Interviewer: A lone glycine leaves a gap among the helical side chains at this site on our target, the flagellar FliJ protein from Bacillaceae.

The target sequence is: MNPIISLEKLLDIKENDLNEAHSQYNRSIDHFEQIGEQLYDLLKFKESIEYQLNSMVKERIKASKLSLYSQQLENIKQKENELQMKVHQARLNMQQKENQLTLAHQEVKKLEKVINKRKAEQKNLYRKLENQFMDEISVQQYVRVNG

The starting design, a 94-residue minibinder, is: MSFPPPEEIRINALLSLERIVQEFQKQGGSDKELLKAVKKASKDATEKIAEIFRKSGPTDYDRELAYRQARSQLFDDFSPLFIQVLELIAKEDD

Predicted structure:
Amino acid sequence: MNPIISLEKLLDIKENDLNEAHSQYNRSIDHFEQIGEQLYDLLKFKESIEYQLNSMVKERIKASKLSLYSQQLENIKQKENELQMKVHQARLNMQQKENQLTLAHQEVKKLEKVINKRKAEQKNLYRKLENQFMDEISVQQYVRVNG
Amino acid sequence: MSFPPPEEIRINALLSLERIVQEFQKQGGSDKELLKAVKKASKDATEKIAEIFRKSGPTDYDRELAYRQARSQLFDDFSPLFIQVLELIAKEDD
Repeated sequence: MNPIISLEKLLDIKENDLNEAHSQYNRSIDHFEQIGEQLYDLLKFKESIEYQLNSMVKERIKASKLSLYSQQLENIKQKENELQMKVHQARLNMQQKENQLTLAHQEVKKLEKVINKRKAEQKNLYRKLENQFMDEISVQQYVRVNG
Repeated sequence: MSFPPPEEIRINALLSLERIVQEFQKQGGSDKELLKAVKKASKDATEKIAEIFRKSGPTDYDRELAYRQARSQLFDDFSPLFIQVLELIAKEDD
């Protein structure tokens, strides 16, 4: 069995591994963006509460209304903390998938270099054998003519 | 020079807020004047945070989210005092 053909079949397997790592990385990006969008929406809502508080300057200020804002901000803070943790976890998972993709790419490149080196070595061997054969023919012709 | 990190801006804003409250307690003044000073300190710190993230490179989703998280943390620092001063103003009106 030709060893280069065996290496080329292994390359096919490693390229499939690379495609899977790429798919996993893409899904991790999608997940990160989904969680980030939830946090972004919550933060935008919190900013609307900030605007409402900054606009309060007049006689319509009631203690019960301010108490409702305090409760709302505390609830938002708790949800914000939960989403910040989820964003952090999604970022770490995305970094892990990126590292796995980089390693898979390196494996393909290493194997490609080994295959190319073996093909070059095989070509050089065939050239050396051809040259030795041609030299032997030339010596035999010389001996026959001069002899 | 590089801009300081958002946490350093937040700490400096809290120190400025403490000085504003101390001067109000020492010299007096209206609760509306205190509210105005606190709003200005909050606005100034928010603008410094926005400047950092505007200059930190190409816009992407992660950078925009980080800006809003930093702004949210600053608002958490200021909102208890905002509410306390608004409560004082509400009592003075009635």

What kind of evidence do we have?

Designer: Every structure and binding outcome here is a computer prediction, not a measurement. All swaps are in the binder, and each candidate is compared with the parent sequence, meaning the best design so far.

Interviewer: In the model, do Tyr61Ser and Ile83Thr tighten or loosen the complex?

Designer: They loosen the modelled complex greatly, so the parent sequence stays. Both sit on the binder's third helix. Tyr61 lies against the target's glycine, Gly36, and hydrogen-bonds to the backbone there and at Glu37, while Ile83 rests on target Leu53 and Ser70. Small polar replacements probably cover these surfaces poorly, but the candidate has no reliable placement to confirm that.

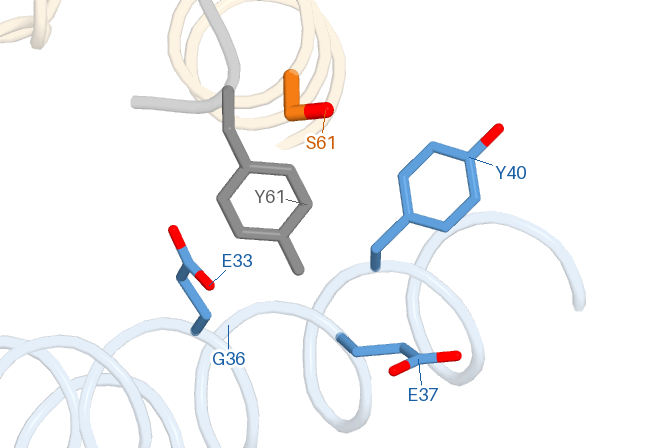
Tyr61Ser is shown with the old side chain gray, the new one orange, and target Glu33, Gly36, Glu37 and Tyr40 blue. The close-ups each come from a single predicted structure, whose polar contacts are dashed; only those that persist from model to model count as bonds in the text.

Interviewer: How would you classify the predicted effect of Arg71Lys with Phe75Leu: binding increased, decreased or unchanged?

Designer: Decreased, by a lot, and neither is kept. Binder Arg71 forms salt bridges with target Glu47 and Glu50, whereas lysine reaches only Glu47. Binder Phe75 spans target Lys46, Glu50, Leu53 and Leu73, and its smaller replacement misses both leucines. Either loss could matter.

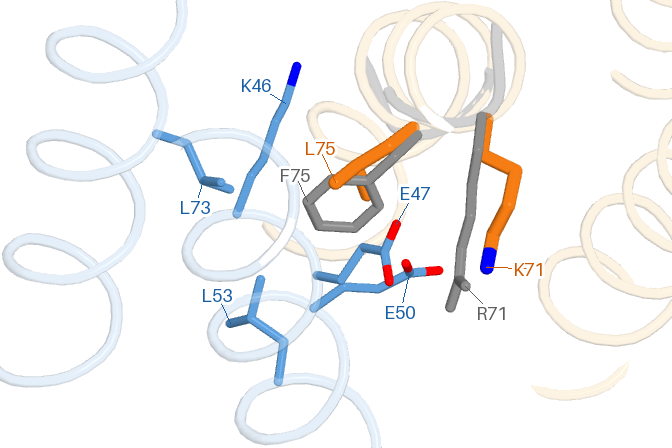
Phe75Leu and Arg71Lys appear with target Lys46, Glu47, Glu50, Leu53 and Leu73.

Interviewer: Do Tyr61Lys, Arg68Ile and Ala90Ser make the association less stable?

Designer: Yes, it is predicted to be less stable, so they are dropped. Binder Lys61 gains a salt bridge to target Glu37 but gives up the tyrosine's backbone bonds and its hold on Gly36. Binder Ile68 still touches target Tyr40, Leu43 and Lys44 but cannot pair its charge with Glu47 as arginine does. Binder Ser90 only grazes target Ile61, which alanine sits against.

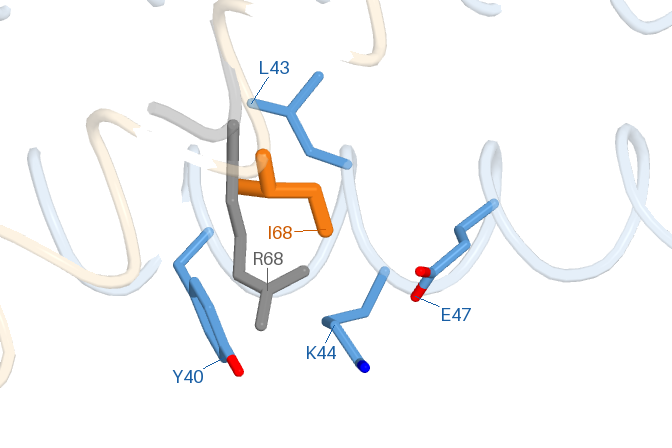
Arg68Ile is shown among target Tyr40, Leu43, Lys44 and Glu47.

Interviewer: Quick question: do Phe75Gln, Leu86Phe and Glu87Phe make it bind better?

Designer: No, predicted binding is far worse, and the parent sequence stands. The swaps remove the binder's broad ring at 75 and put bulky rings where Leu86 meets target Met56 and Leu66, and where Glu87 also meets Leu66. Lost packing and crowding are both plausible, though the model cannot place this candidate with confidence.

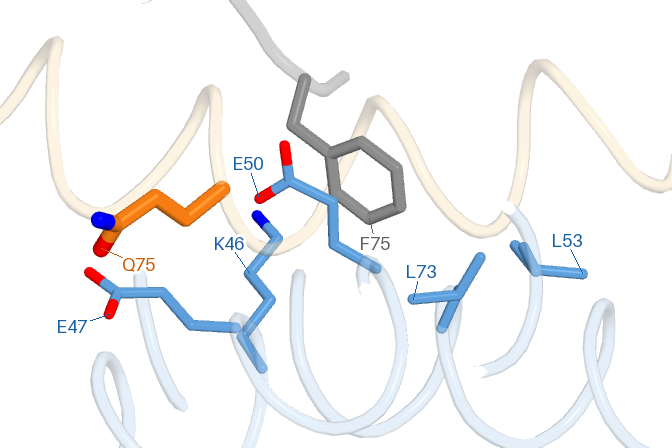
Phe75Gln is laid onto the parent's pose beside target Lys46, Glu50, Leu53 and Leu73.

Interviewer: Does the candidate with Lys39Tyr and Glu64Asn bind more tightly than the parent sequence?

Designer: No, computed binding is much weaker, and it is set aside. Lys39, on the binder's second helix, hydrogen-bonds to the backbone of target Asn54, and binder Glu64 leans on target Tyr40. With no dependable arrangement for the new complex, the cause remains open.

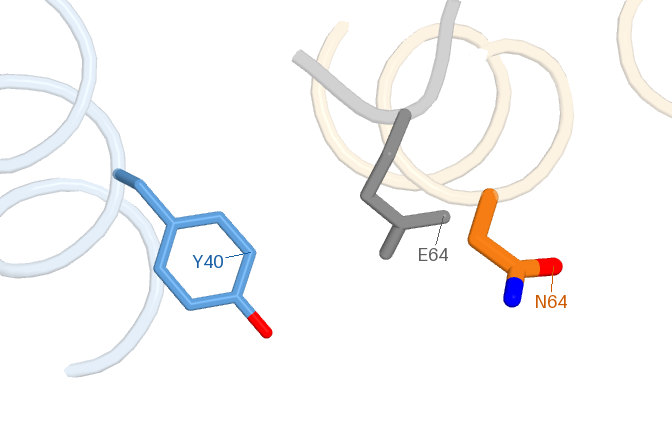
Glu64Asn is laid onto the parent's pose next to target Tyr40.

Interviewer: Would Lys32Arg with Asp62Glu be expected to raise or lower binding?

Designer: Raise it, most likely, and both enter the parent sequence. On the binder's second helix, Lys32 has no consistent partner, but arginine hydrogen-bonds to the backbone of target Val57. Binder Asp62 only brushes target Arg91, whereas the longer glutamate lies against target Phe32. Extra reach may help at either position, even though binder Lys39 loses its backbone bond and binder Phe75 slips off target Leu53.

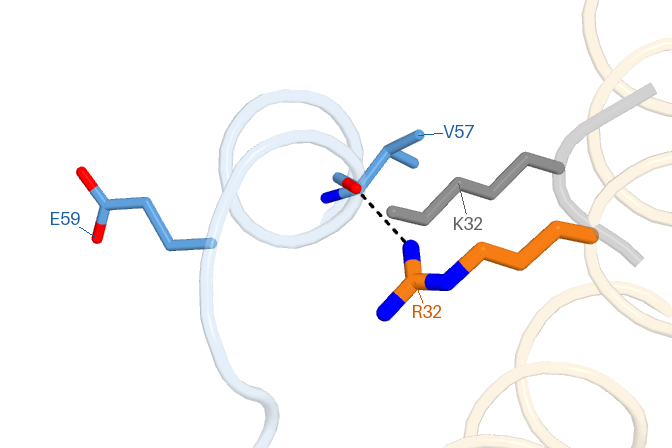
Lys32Arg appears beside target Val57 and Glu59.

Interviewer: Do Leu86Met and Glu87Asp tighten or loosen the modelled complex?

Designer: They loosen it sharply and are discarded. Binder Met86 keeps leucine's contacts with target Ile61 and Leu66 and adds Met56. The shortened binder Asp87 only skims target Ala63 and Leu66, where glutamate rests against Leu66. Farther off, binder Gln69 and Ser72 lose packing against target Leu43 and Lys46 respectively, so the helix may sit less snugly.

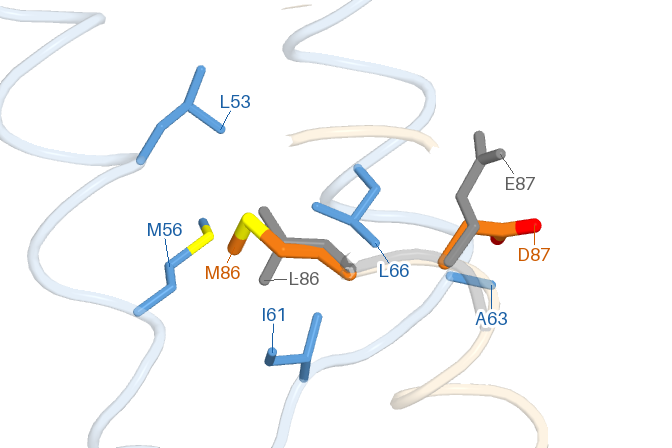
Leu86Met and Glu87Asp are shown with target Met56, Ile61, Ala63 and Leu66.

Interviewer: Classify Leu65Met with Leu86Met: is predicted binding increased, decreased or unchanged?

Designer: Essentially unchanged, so the parent sequence stays. Binder Met65 covers target Leu39 and Tyr40 as leucine does, and Met86 again adds target Met56. Other contacts shift both ways, with binder Phe75 regaining target Leu53 and binder Glu62 leaving target Phe32. Tolerance of Met86 here casts suspicion on Glu87Asp in the previous candidate.

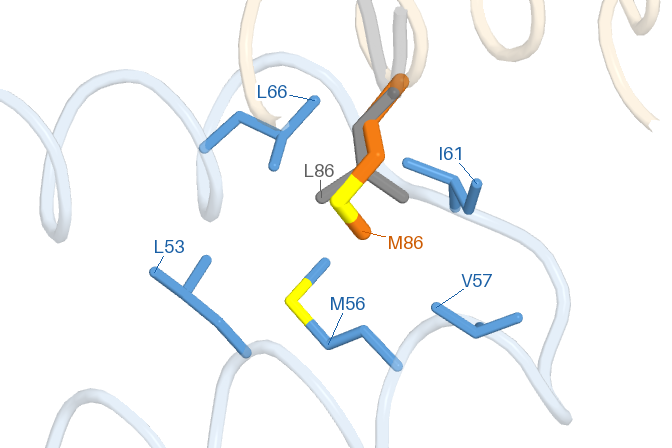
Leu86Met appears among target Leu53, Met56, Val57, Ile61 and Leu66.

Interviewer: Do Glu62Asp and Arg68His make the association less stable?

Designer: Yes, the modelled association is less stable, and neither carries forward. Binder position 62 trades packing against target Phe32 for a salt bridge with Arg91. Binder His68 replaces arginine's salt bridge to target Glu47 with a hydrogen bond and loses contact with Lys44, although it also removes a positive charge from beside that lysine. The two effects cannot be separated.

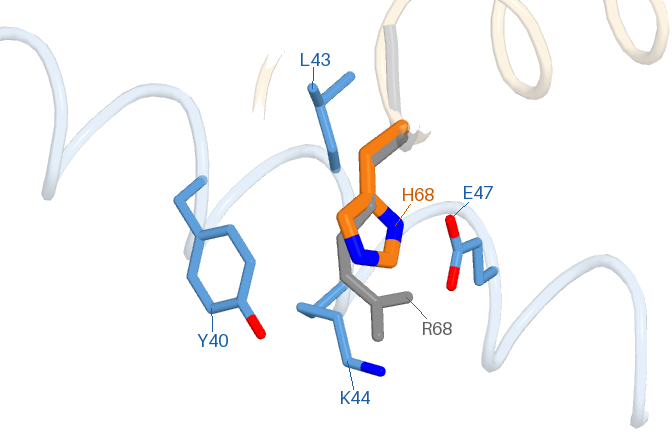
Arg68His is shown with target Tyr40, Leu43, Lys44 and Glu47.

Interviewer: Briefly, do Tyr61His and Ser72His make it bind better?

Designer: No, it is predicted to bind far worse, so both are dropped. Binder Ser72 hydrogen-bonds to target Lys46 and Glu80, and histidine may be too large for that spot. The other swap removes the tyrosine lying over target Gly36. No trustworthy complex emerges to show which matters more.

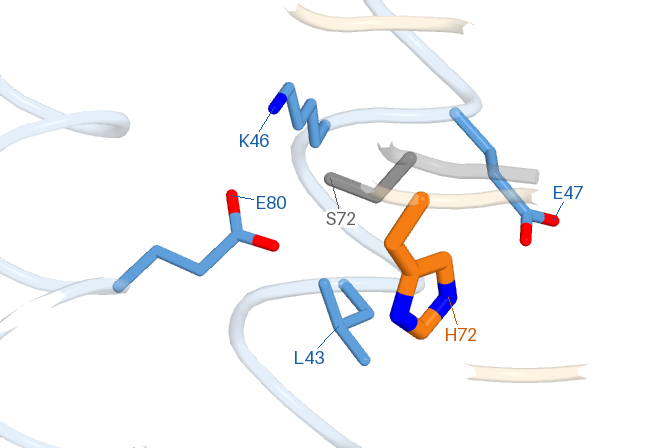
Ser72His is laid onto the parent's pose near target Leu43, Lys46, Glu47 and Glu80.

Interviewer: With Leu65Ile and Asp76Ile, is binding tighter than for the parent sequence?

Designer: No, it is computed to be much weaker, and the parent sequence remains. Isoleucine cannot make binder Asp76's salt bridge to target Lys46, though it removes a like charge near Glu80. At binder position 65, branching close to the backbone may fit target Leu39 and Tyr40 poorly. Both ideas are tentative, since the candidate's placement is uncertain.

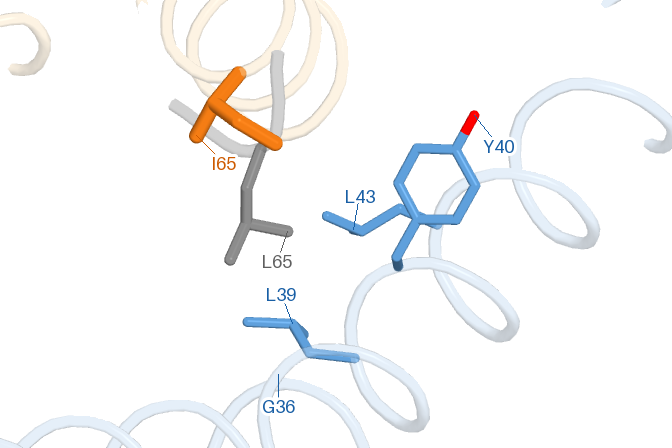
Leu65Ile is laid onto the parent's pose by target Gly36, Leu39, Tyr40 and Leu43.

Interviewer: Would you expect Leu35Ala, Tyr61Phe and Arg68His to raise or lower binding?

Designer: Raise it, most likely, and this becomes the parent sequence. Without the hydroxyl, binder Phe61 loses the backbone bonds but spreads across target Phe32, Glu33, Gly36 and Glu37. The glycine plausibly leaves room for a flat ring. Binder Ala35 still touches target Val57, and His68 hydrogen-bonds to target Glu47, this time retaining Lys44.

Elsewhere, binder Arg32 adds a bond to the backbone of target Glu59, binder Lys36 meets target Val57, and binder Gln69 bonds to target Gln84. The ring is an appealing explanation, but no swap is isolated.

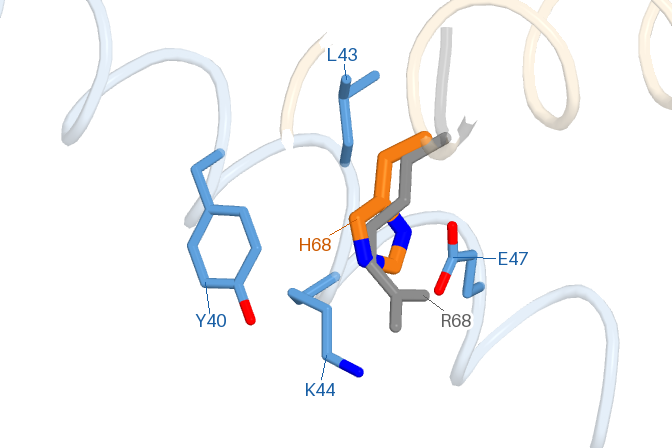
Arg68His appears in this candidate beside target Tyr40, Leu43, Lys44 and Glu47.

Interviewer: In the model, do Lys39Gln and Gln69Thr tighten or loosen the complex?

Designer: Neither; predicted binding is about the same, and they are not adopted. Where binder Lys39 simply touches target Asn54, glutamine adds hydrogen bonds to its backbone and side chain. Binder Thr69 keeps the bond to target Gln84 but loses packing there and against Leu39. The changes may cancel, or both may matter little.

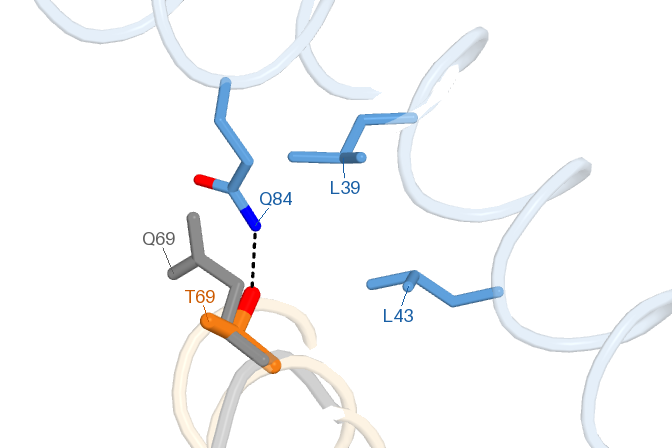
Gln69Thr is shown with target Leu39, Leu43 and Gln84.

Interviewer: And Lys39Gln with Arg71Lys: is computed binding increased, decreased or unchanged?

Designer: Roughly unchanged, so the parent sequence holds. Binder Gln39 makes the same bonds to target Asn54, while Lys71 again keeps the salt bridge to target Glu47 and loses Glu50. That loss seems affordable here, which points toward Phe75Leu as the larger problem in their earlier pairing.

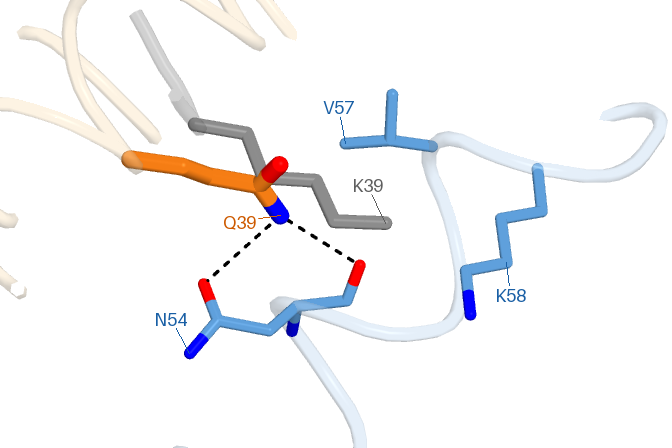
Lys39Gln appears beside target Asn54, Val57 and Lys58.

Interviewer: Do Glu62Asn and Ala90Ile make the association less stable?

Designer: No, it is predicted to become more stable, and both join the parent sequence. Binder Asn62 stays against target Phe32 and adds hydrogen bonds to Arg91 through its side chain and backbone. Binder Ile90 extends alanine's contacts with target Ile61 and Ala63 to Leu66, as suits a larger hydrophobic group on a nonpolar patch. Binder Phe61 and Leu65 also broaden their contacts, while Glu87 leaves target Leu66. Either end of the helix could supply the gain.

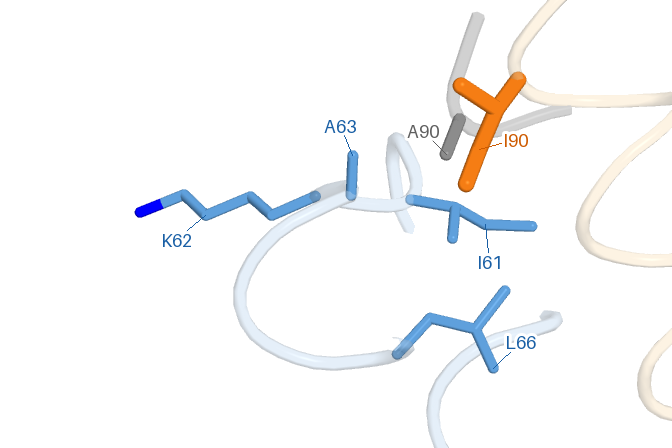
Ala90Ile is shown with target Ile61, Lys62, Ala63 and Leu66.

Interviewer: Do Leu65Met and Phe75Leu make it bind better?

Designer: No, modelled binding is worse, and neither is kept. Binder Met65 holds target Gly36, Leu39 and Tyr40 but loses Phe32 and Val87, and Leu75 loses target Leu53. Binder Phe61 and Asn62 also come away from target Phe32. Every candidate lacking the ring at 75 fares worse, which suggests it matters, although it never changes alone.

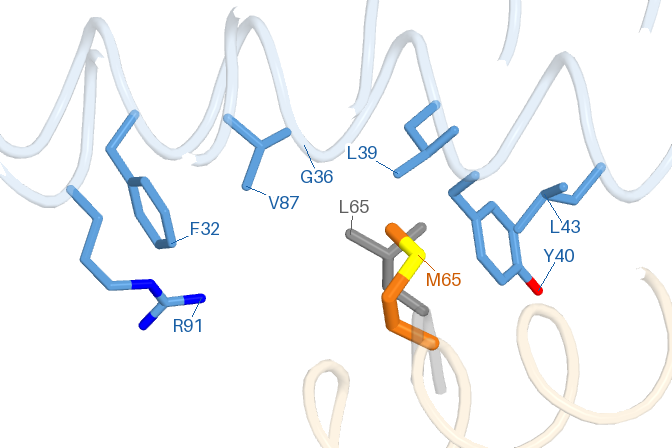
Leu65Met appears among target Phe32, Gly36, Leu39, Tyr40 and Val87.

Interviewer: Which design comes out best overall?

Designer: The one carrying Lys32Arg, Leu35Ala, Tyr61Phe, Asp62Asn, Arg68His and Ala90Ile relative to the start. It is predicted to bind far better than the starting design, with a confidently modelled interface.

Its sequence is: MSFPPPEEIRINALLSLERIVQEFQKQGGSDRELAKAVKKASKDATEKIAEIFRKSGPTDFNRELAYHQARSQLFDDFSPLFIQVLELIIKEDD

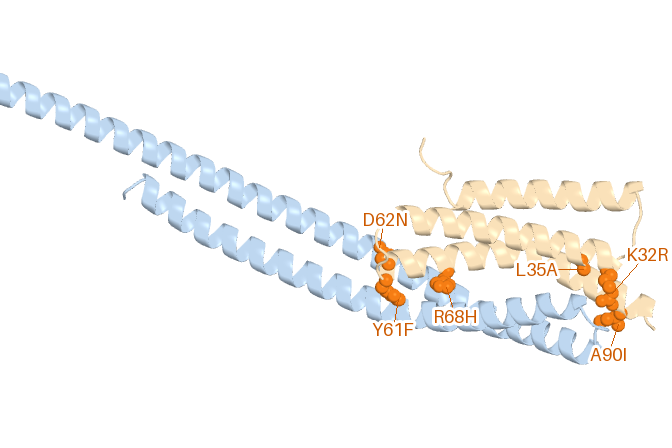
The whole final complex shows the target in pale blue, the binder in pale orange, and side chains that differ from the start as orange spheres.

Interviewer: So what does this target want from a binder?

Designer: The predictions favor a long helix with hydrophobic side chains spaced along one face. Binder Phe61 covers target Gly36, Leu65 sits against target Leu39 and Tyr40, and Phe75 reaches target Leu53 and Leu73. Binder Ile83, Leu86 and Ile90 then gather around target Leu66.

Polar groups complete the modelled fit. Binder Asn62 pairs with target Arg91, His68 and Arg71 with target Glu47, and Ser72 and Asp76 with target Lys46. From the second helix, binder Arg32 reaches the target's backbone at Val57 and Glu59.

The predictions disfavor candidates with serine, lysine or histidine at binder position 61, no ring at 75, bulk at 72, no acid at 76, or a shortened side chain at 87. Because swaps always come in groups, each of these preferences is an inference.